Recognition of an HPr phosphocarrier protein by a designed nanobody

The starting design was a 119-residue nanobody modelled against a largely helical face of the HPr family phosphocarrier protein from Neobacillus vireti. All structures and binding outcomes described here were computed, and none was measured.

Target: MIEKTFTIIDKDGIHARPAAILVSTVSKFKSEVIVEYKGKQVNLKSITSLMTLGAGEGDQIKVFVEGPDEEEAFQETEAVLKISSVVK

Starting nanobody: QVQLQESGGGLVQSGGSLRLSCAASRNIDSFFYMGWYRQAPGNQRELVASIGSSGNTYYVDSVKGRFTISRDIAENTVYLQMNSLNPEDTAVYYCKGSRFEGGVLYDYWGKGTQVTVSS

A model of the two together, with the target as the first chain:
Amino acid sequence: MIEKTFTIIDKDGIHARPAAILVSTVSKFKSEVIVEYKGKQVNLKSITSLMTLGAGEGDQIKVFVEGPDEEEAFQETEAVLKISSVVK
Amino acid sequence: QVQLQESGGGLVQSGGSLRLSCAASRNIDSFFYMGWYRQAPGNQRELVASIGSSGNTYYVDSVKGRFTISRDIAENTVYLQMNSLNPEDTAVYYCKGSRFEGGVLYDYWGKGTQVTVSS
């Protein structure tokens, strides 16, 4: 299992376009990818759930990745978050 | 039709350098995500480096400090400068681009270019 905390820097949080890219990317992996914010956990393979997370600029989110391809799934998740300027 | 074409692969000695190019048939500004991936024989395709529409970059740990992803918008080309190559970098390198078309996100892949690093 891999976990890491990220700080949101996007003024709109995880908005529709980064969310769509993130979900599309992560859905290709067998590993579970979960995002936690203030005790609420959402599956990163569900765009509807991800859009309800409610994390905004300056908030911290924790990403958990567990499964047979967890290293690759984590790398792709982190890449999308950073290149989309969602996180620091 | 979006097309991506890689070039610049080849054989190089350990410690050497190569520059890969990925020419796109559409403005690379229209891609929210572009990246380089690699696949060694018997392995799954893995991320190497990526670049976003704003120019933000990401590198996997194994290539940080050695590889640089960049782009030239006027030439519709994404580059991967690979320095300090070692035999573990031997793979087919693929260019990927992701863009929205009519509200749907599509991924596009190049055909790949072989990079071989001899010891």

Residues are numbered sequentially along each chain, not by an antibody scheme. On one side of the site, the nanobody's Phe32 (CDR1), Phe100 and Leu105 (CDR3) gathered around target Ile21, while its Asp107 formed a salt bridge with target Lys28. On the other, its Tyr33 and Asn56 lay against target Ile83, and Tyr58 hydrogen-bonded to target Glu78. Framework residues Tyr37, Leu47 and Val60 covered target Gln75 and Glu76.

Each variant was compared with the parent sequence, the best design up to that point. All changes were in the nanobody.

1. Changing Tyr58 to Lys in CDR2 lowered predicted affinity sharply. The tyrosine had hydrogen-bonded to target Glu78 and rested on Ala79, whereas the variant could not be placed reliably. Lysine offered a complementary charge, but apparently could not replace a rigid ring with a hydroxyl at its tip.

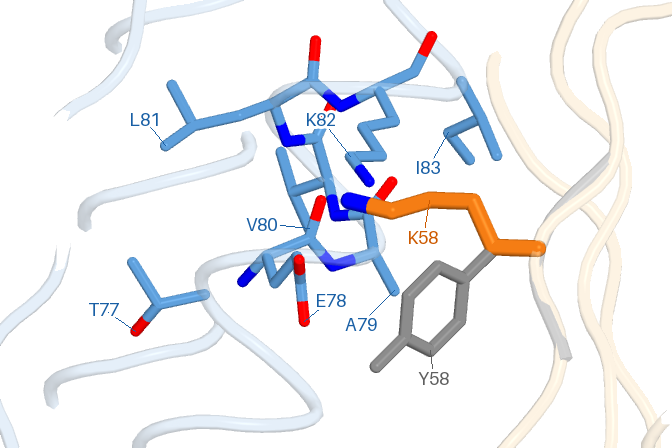
Tyr58 to Lys, overlaid on the parent pose near target Glu78 and Ala79, with the old side chain gray, the new one orange and target residues blue. Only one of the repeated predictions is pictured each time, with dashes for its possible hydrogen bonds; the discussion ignores those that don't recur across predictions.

2. With Tyr33 to Leu, Ser54 to Asp and Asp107 to Ser, predicted affinity fell steeply and the pose became uncertain. The changes removed a ring from target Ile83, added charge near Ser85 and took away the partner of Lys28. Their separate effects were unresolved.

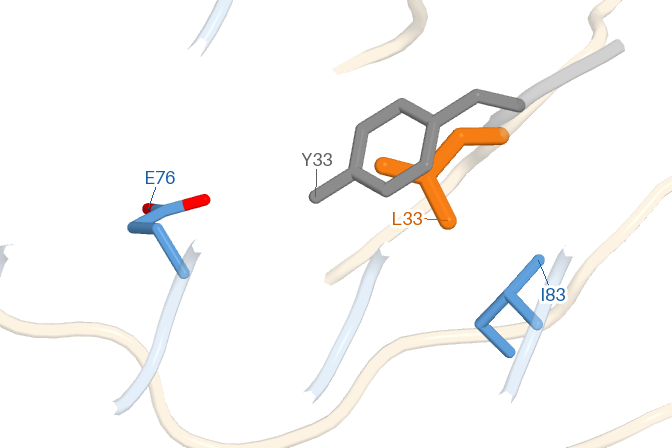
Tyr33 to Leu, with target Glu76 and Ile83.

3. Asn56 to Tyr was predicted to destabilize the complex greatly. The small CDR2 amide had fitted against target Ile83 and hydrogen-bonded to Ser85. No dependable pose emerged with tyrosine, which may have been too bulky to do the same.

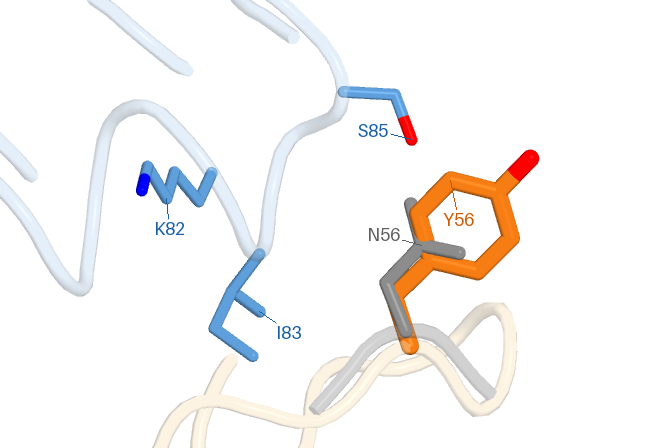
Asn56 to Tyr, with target Lys82, Ile83 and Ser85.

4. The combination of Tyr33 to Phe, Ile51 to Leu and Phe100 to Tyr came out far behind in the prediction. The original residues had met target Ile83 or, at position 100, Arg17, Ala20 and Ile21. Although each change was conservative, the variant had no well-defined placement, and the contacts did not reveal why.

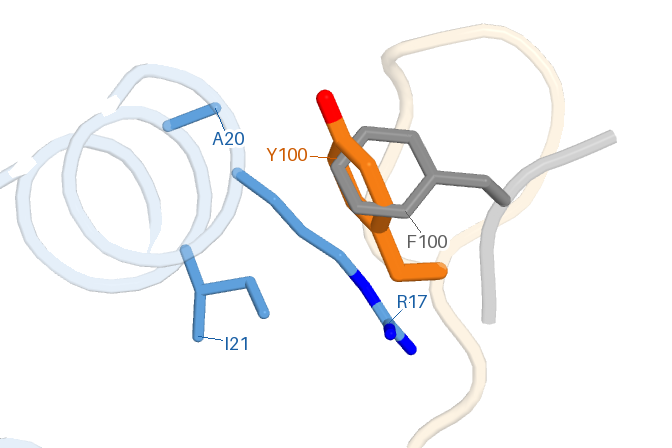
Phe100 to Tyr, with target Arg17, Ala20 and Ile21.

5. Predicted affinity was much lower for Ser50 to Asp, Ile51 to Val and Tyr58 to Phe, all in CDR2. The pose was unreliable. Aspartate put a charge where serine had grazed the nonpolar target residues Ala79 and Ile83, and phenylalanine lacked the hydroxyl that bonded to Glu78. Either could have been costly.

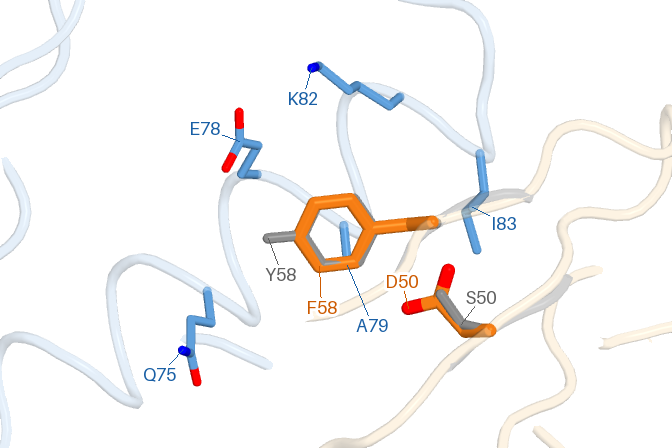
Tyr58 to Phe and Ser50 to Asp, overlaid on the parent pose near target Glu78, Ala79 and Ile83.

6. Asn56 to Asp with Lys96 to Thr brought a large decrease in predicted affinity and left the placement in doubt. Removing the CDR3 lysine should have eased repulsion from target Lys28. However, position 56 simultaneously lost its hydrogen-bond donor and gained a charge beside target Ile83. Neither effect was isolated.

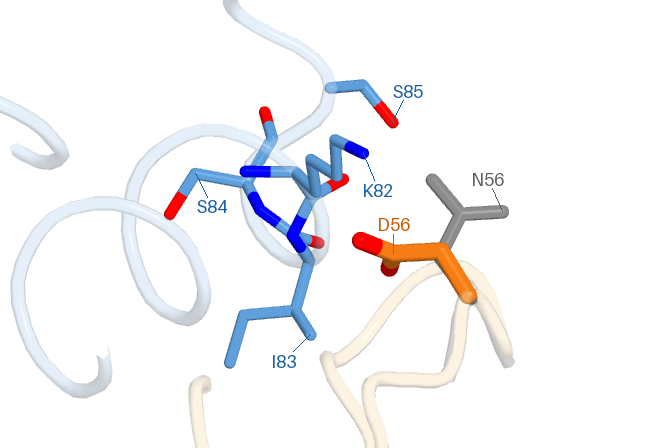
Asn56 to Asp, overlaid on the parent pose near target Ile83 and Ser85.

7. When Tyr33 to Arg accompanied Tyr58 to Lys, predicted affinity fell heavily. Flexible cations replaced the rings that had met target Ile83, Glu78 and Ala79, and no convincing pose was found. The lysine had done similar damage alone, so little could be inferred about the arginine.

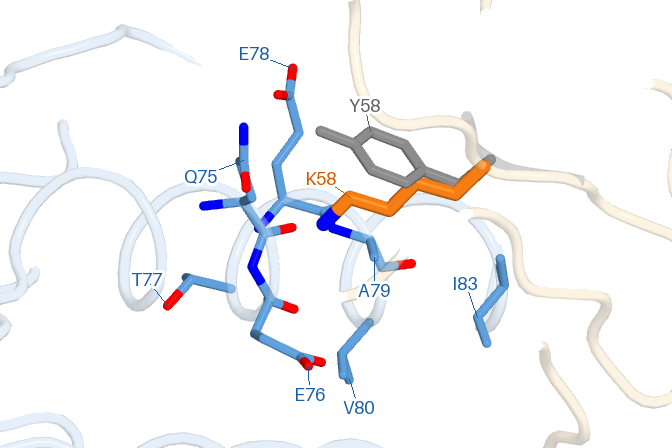
Tyr58 to Lys, overlaid on the parent pose near target Glu78, Ala79 and Ile83.

8. For Ser50 to Tyr, predicted affinity was far lower. Serine had only brushed target Ala79 and Ile83, and the tyrosine variant found no secure position. The gap was probably too narrow for a rigid ring.

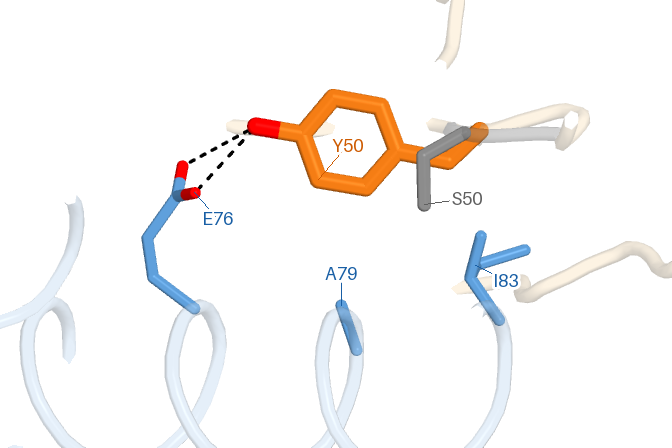
Ser50 to Tyr, with target Glu76, Ala79 and Ile83.

9. Phe100 to Tyr alone raised predicted affinity. The ring stayed on target Ala20 and Ile21 but eased away from Arg17, while the nanobody's Leu105 shifted from Ile21 to Ser24. No new hydrogen bond explained the gain. The result suggested that the loss in variant 4 involved its other changes. This variant became the parent sequence.

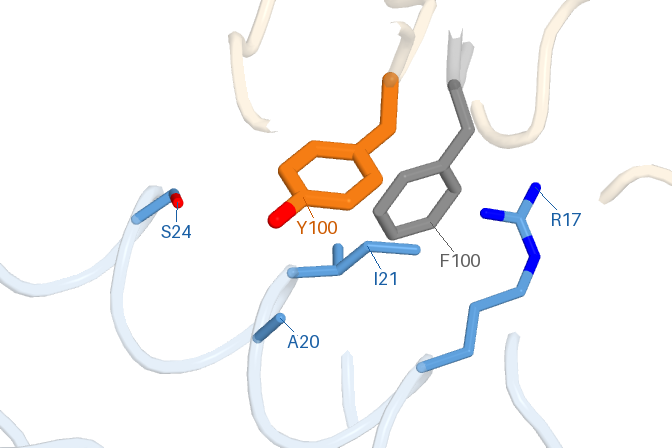
Phe100 to Tyr, with target Arg17, Ala20, Ile21 and Ser24.

10. Leu105 to Pro decreased predicted affinity. Leucine had leaned on target Ser24, but proline only skimmed Ser24 and Ala20, and the nanobody's Tyr100 lost its hold on Ala20. In this setting, the shorter, more constrained residue seemed to loosen the fit of CDR3.

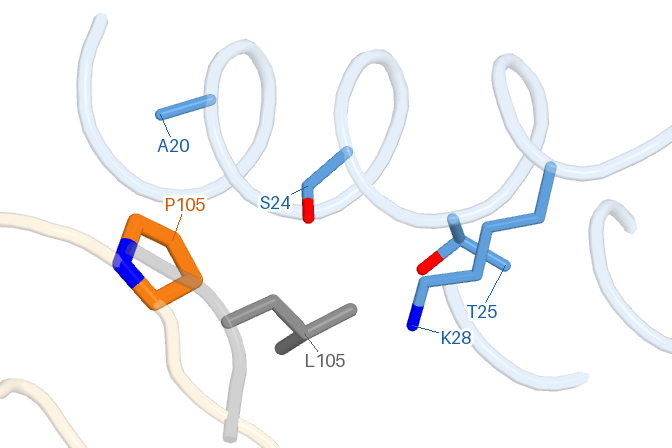
Leu105 to Pro, with target Ala20, Ser24 and Lys28.

11. Predicted affinity rose greatly with Ser50 to Leu and Ser54 to Asp. Leucine settled against target Ala79 and Ile83, which serine had scarcely reached, while Asp54 stayed at the margin near Ser85. The nanobody's Tyr33 moved from Ile83 to Val80, and its Phe32 and Gln44 reached Ser84 and Glu72, respectively. Filling a nonpolar gap was a plausible explanation, although leucine was not tested alone. Both changes entered the parent sequence.

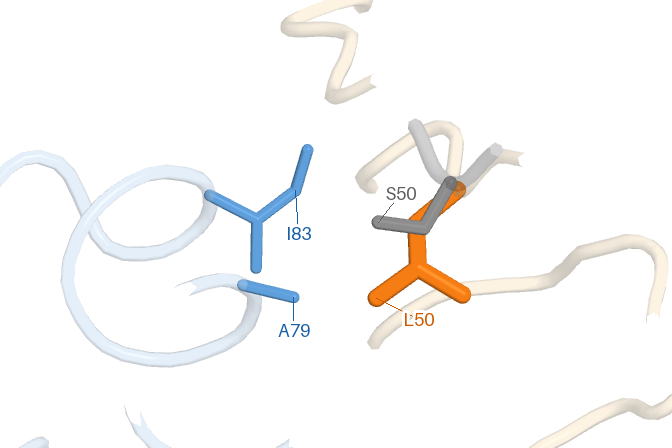
Ser50 to Leu, with target Ala79 and Ile83.

12. Thr57 to Tyr, Tyr58 to His and Gly103 to Gln together were predicted to destabilize the complex strongly. In the parent, Tyr58 hydrogen-bonded to target Gln75 and Glu78 and extended across Ala79, Lys82 and Ile83. The shorter histidine lost those bonds and covered only Glu78 and Ala79. Tyr57 remained peripheral and Gln103 made no lasting contact, but the nanobody's Tyr100 slipped from Arg17 and Ala20, so the cost may have been shared.

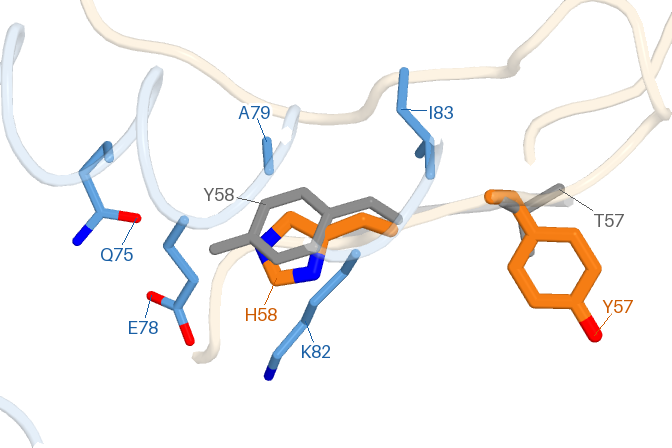
Tyr58 to His and Thr57 to Tyr, with target Gln75, Glu78, Ala79, Lys82 and Ile83.

13. Tyr100 to Arg came out far behind in the prediction. In the current parent, the ring spanned target Arg17, Ala20 and Ile21, whereas arginine merely grazed Ala20 and Ser24. The backbone hydrogen bond from the nanobody's Leu105 to Ser24 also disappeared. A cation probably suited this nonpolar patch poorly, especially beside Arg17.

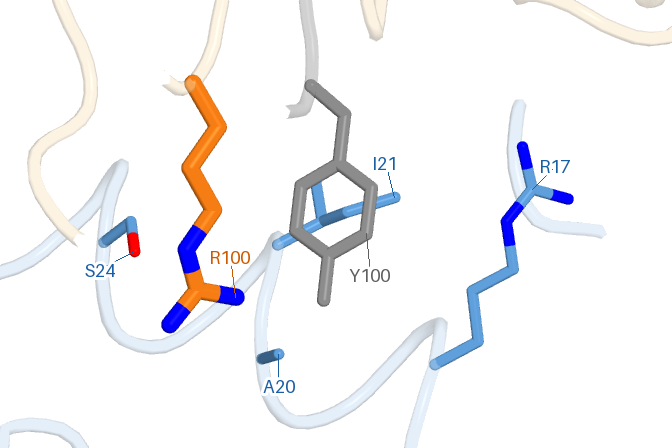
Tyr100 to Arg, with target Arg17, Ala20, Ile21 and Ser24.

14. With Asp54 to Thr and Gly103 to Phe, predicted affinity decreased sharply. The old residues had lightly touched target Ser85 and Ala20, and neither replacement kept a steady contact. The nanobody's Tyr33 lost its hydrogen bond to Glu76 and moved from Val80 back to Ile83. The effect appeared indirect, perhaps because CDR3 needed the flexibility of glycine.

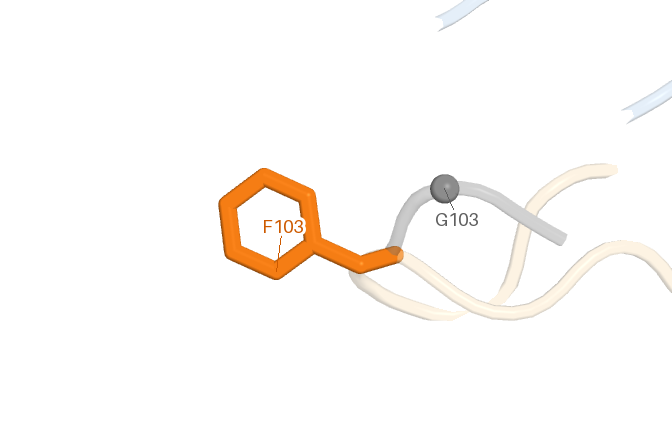
Gly103 to Phe, with the parent overlaid on the new pose and no target residue close enough to draw.

15. Predicted affinity increased with Tyr33 to Gln, Tyr100 to Trp and Leu105 to Pro. Tryptophan maintained coverage of target Arg17, Ala20 and Ile21. Proline gave up leucine's backbone hydrogen bonds to Ser24 and Lys28 but nestled against Ala20, Ile21 and Ser24. Gln33 made only light contacts, and a salt bridge from the nanobody's Lys96 to Glu76 was lost. Proline's closer fit than in variant 10 suggested a dependence on its neighbours, though no single change could be credited. All three were carried forward.

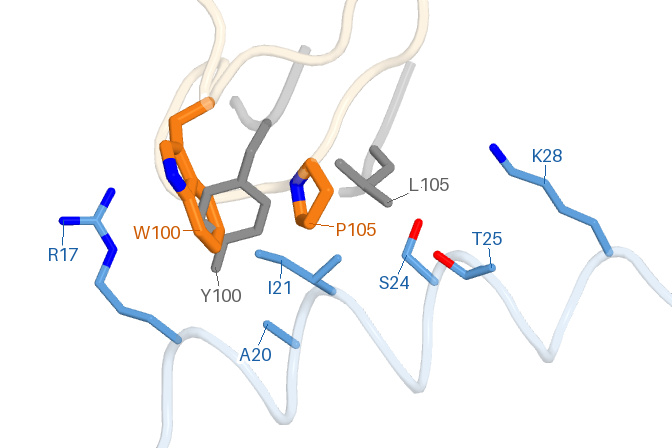
Leu105 to Pro and Tyr100 to Trp, with target Arg17, Ala20, Ile21 and Ser24.

16. For Gly52 to Arg, Asn56 to Leu and Tyr58 to Phe, predicted affinity was lower. Arginine made new hydrogen bonds to target Ser85 and the backbone of Ile83. Leucine still touched Ile83 but lost asparagine's bond to that backbone, and phenylalanine lost the Glu78 bond, retaining contact only with Ala79 and Lys82. The new bonds apparently did not make up for the old.

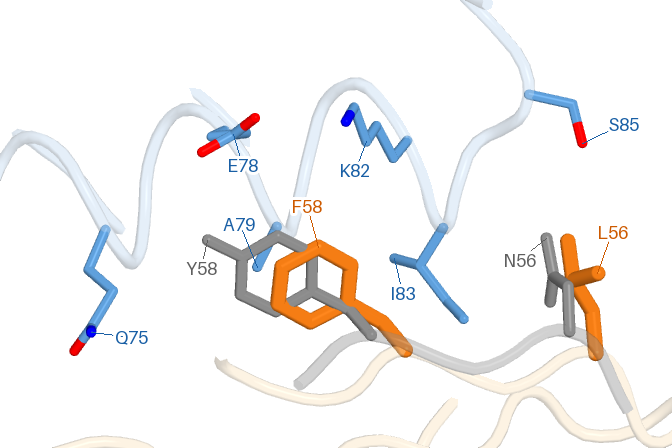
Tyr58 to Phe and Asn56 to Leu, with target Glu78, Ala79, Lys82 and Ile83.

17. Phe32 to Leu with Asp107 to Phe caused a large fall in predicted affinity. Leu32 still met target Ile21, but Phe107 traded the Lys28 salt bridge for contact with Ser24. The nanobody's Trp100 drew away from Ile21, and its Pro105 from Ser24. The salt bridge may have anchored CDR3, although the smaller residue at 32 could also have contributed.

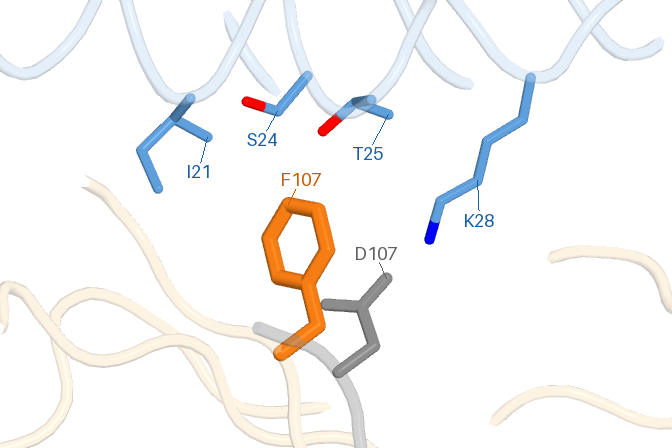
Asp107 to Phe, with target Ile21, Ser24 and Lys28.

The best design was variant 15, which had a confidently modelled interface and much higher predicted affinity than the start. It differed by Tyr33 to Gln, Ser50 to Leu, Ser54 to Asp, Phe100 to Trp and Leu105 to Pro.

Final nanobody: QVQLQESGGGLVQSGGSLRLSCAASRNIDSFFQMGWYRQAPGNQRELVALIGSDGNTYYVDSVKGRFTISRDIAENTVYLQMNSLNPEDTAVYYCKGSRWEGGVPYDYWGKGTQVTVSS

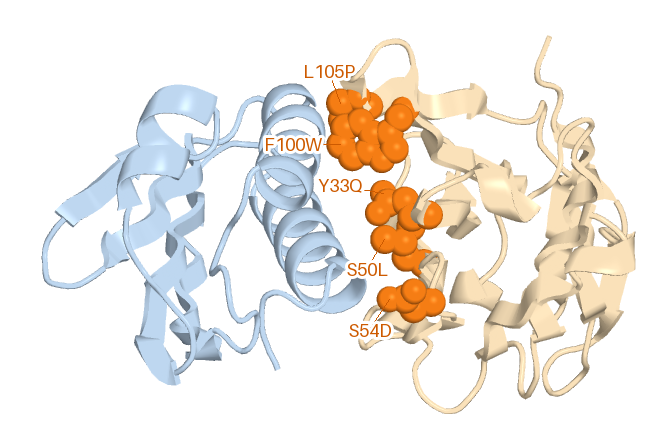
The final complex, with the target pale blue, the nanobody pale orange and the changed side chains as orange spheres.

The predictions favored covering two nonpolar patches while keeping the polar contacts around them. At target Ala20 and Ile21, they favored a large aromatic residue at nanobody position 100, flanked by Phe32 and, in the final context, Pro105. At target Ala79 and Ile83, they favored a medium aliphatic side chain at position 50.

The best designs also retained the nanobody's Tyr58 for target Glu78, Asn56 for the Ile83 backbone, Asp107 for Lys28 and the untested framework Tyr37 for Glu76. Every variant that replaced Tyr58, Asn56, Asp107 or Gly103 came out behind in the prediction, though mostly alongside other changes. The clearest things to avoid were tyrosine at position 50 or 56 and a flexible cation in place of the ring at 58 or 100.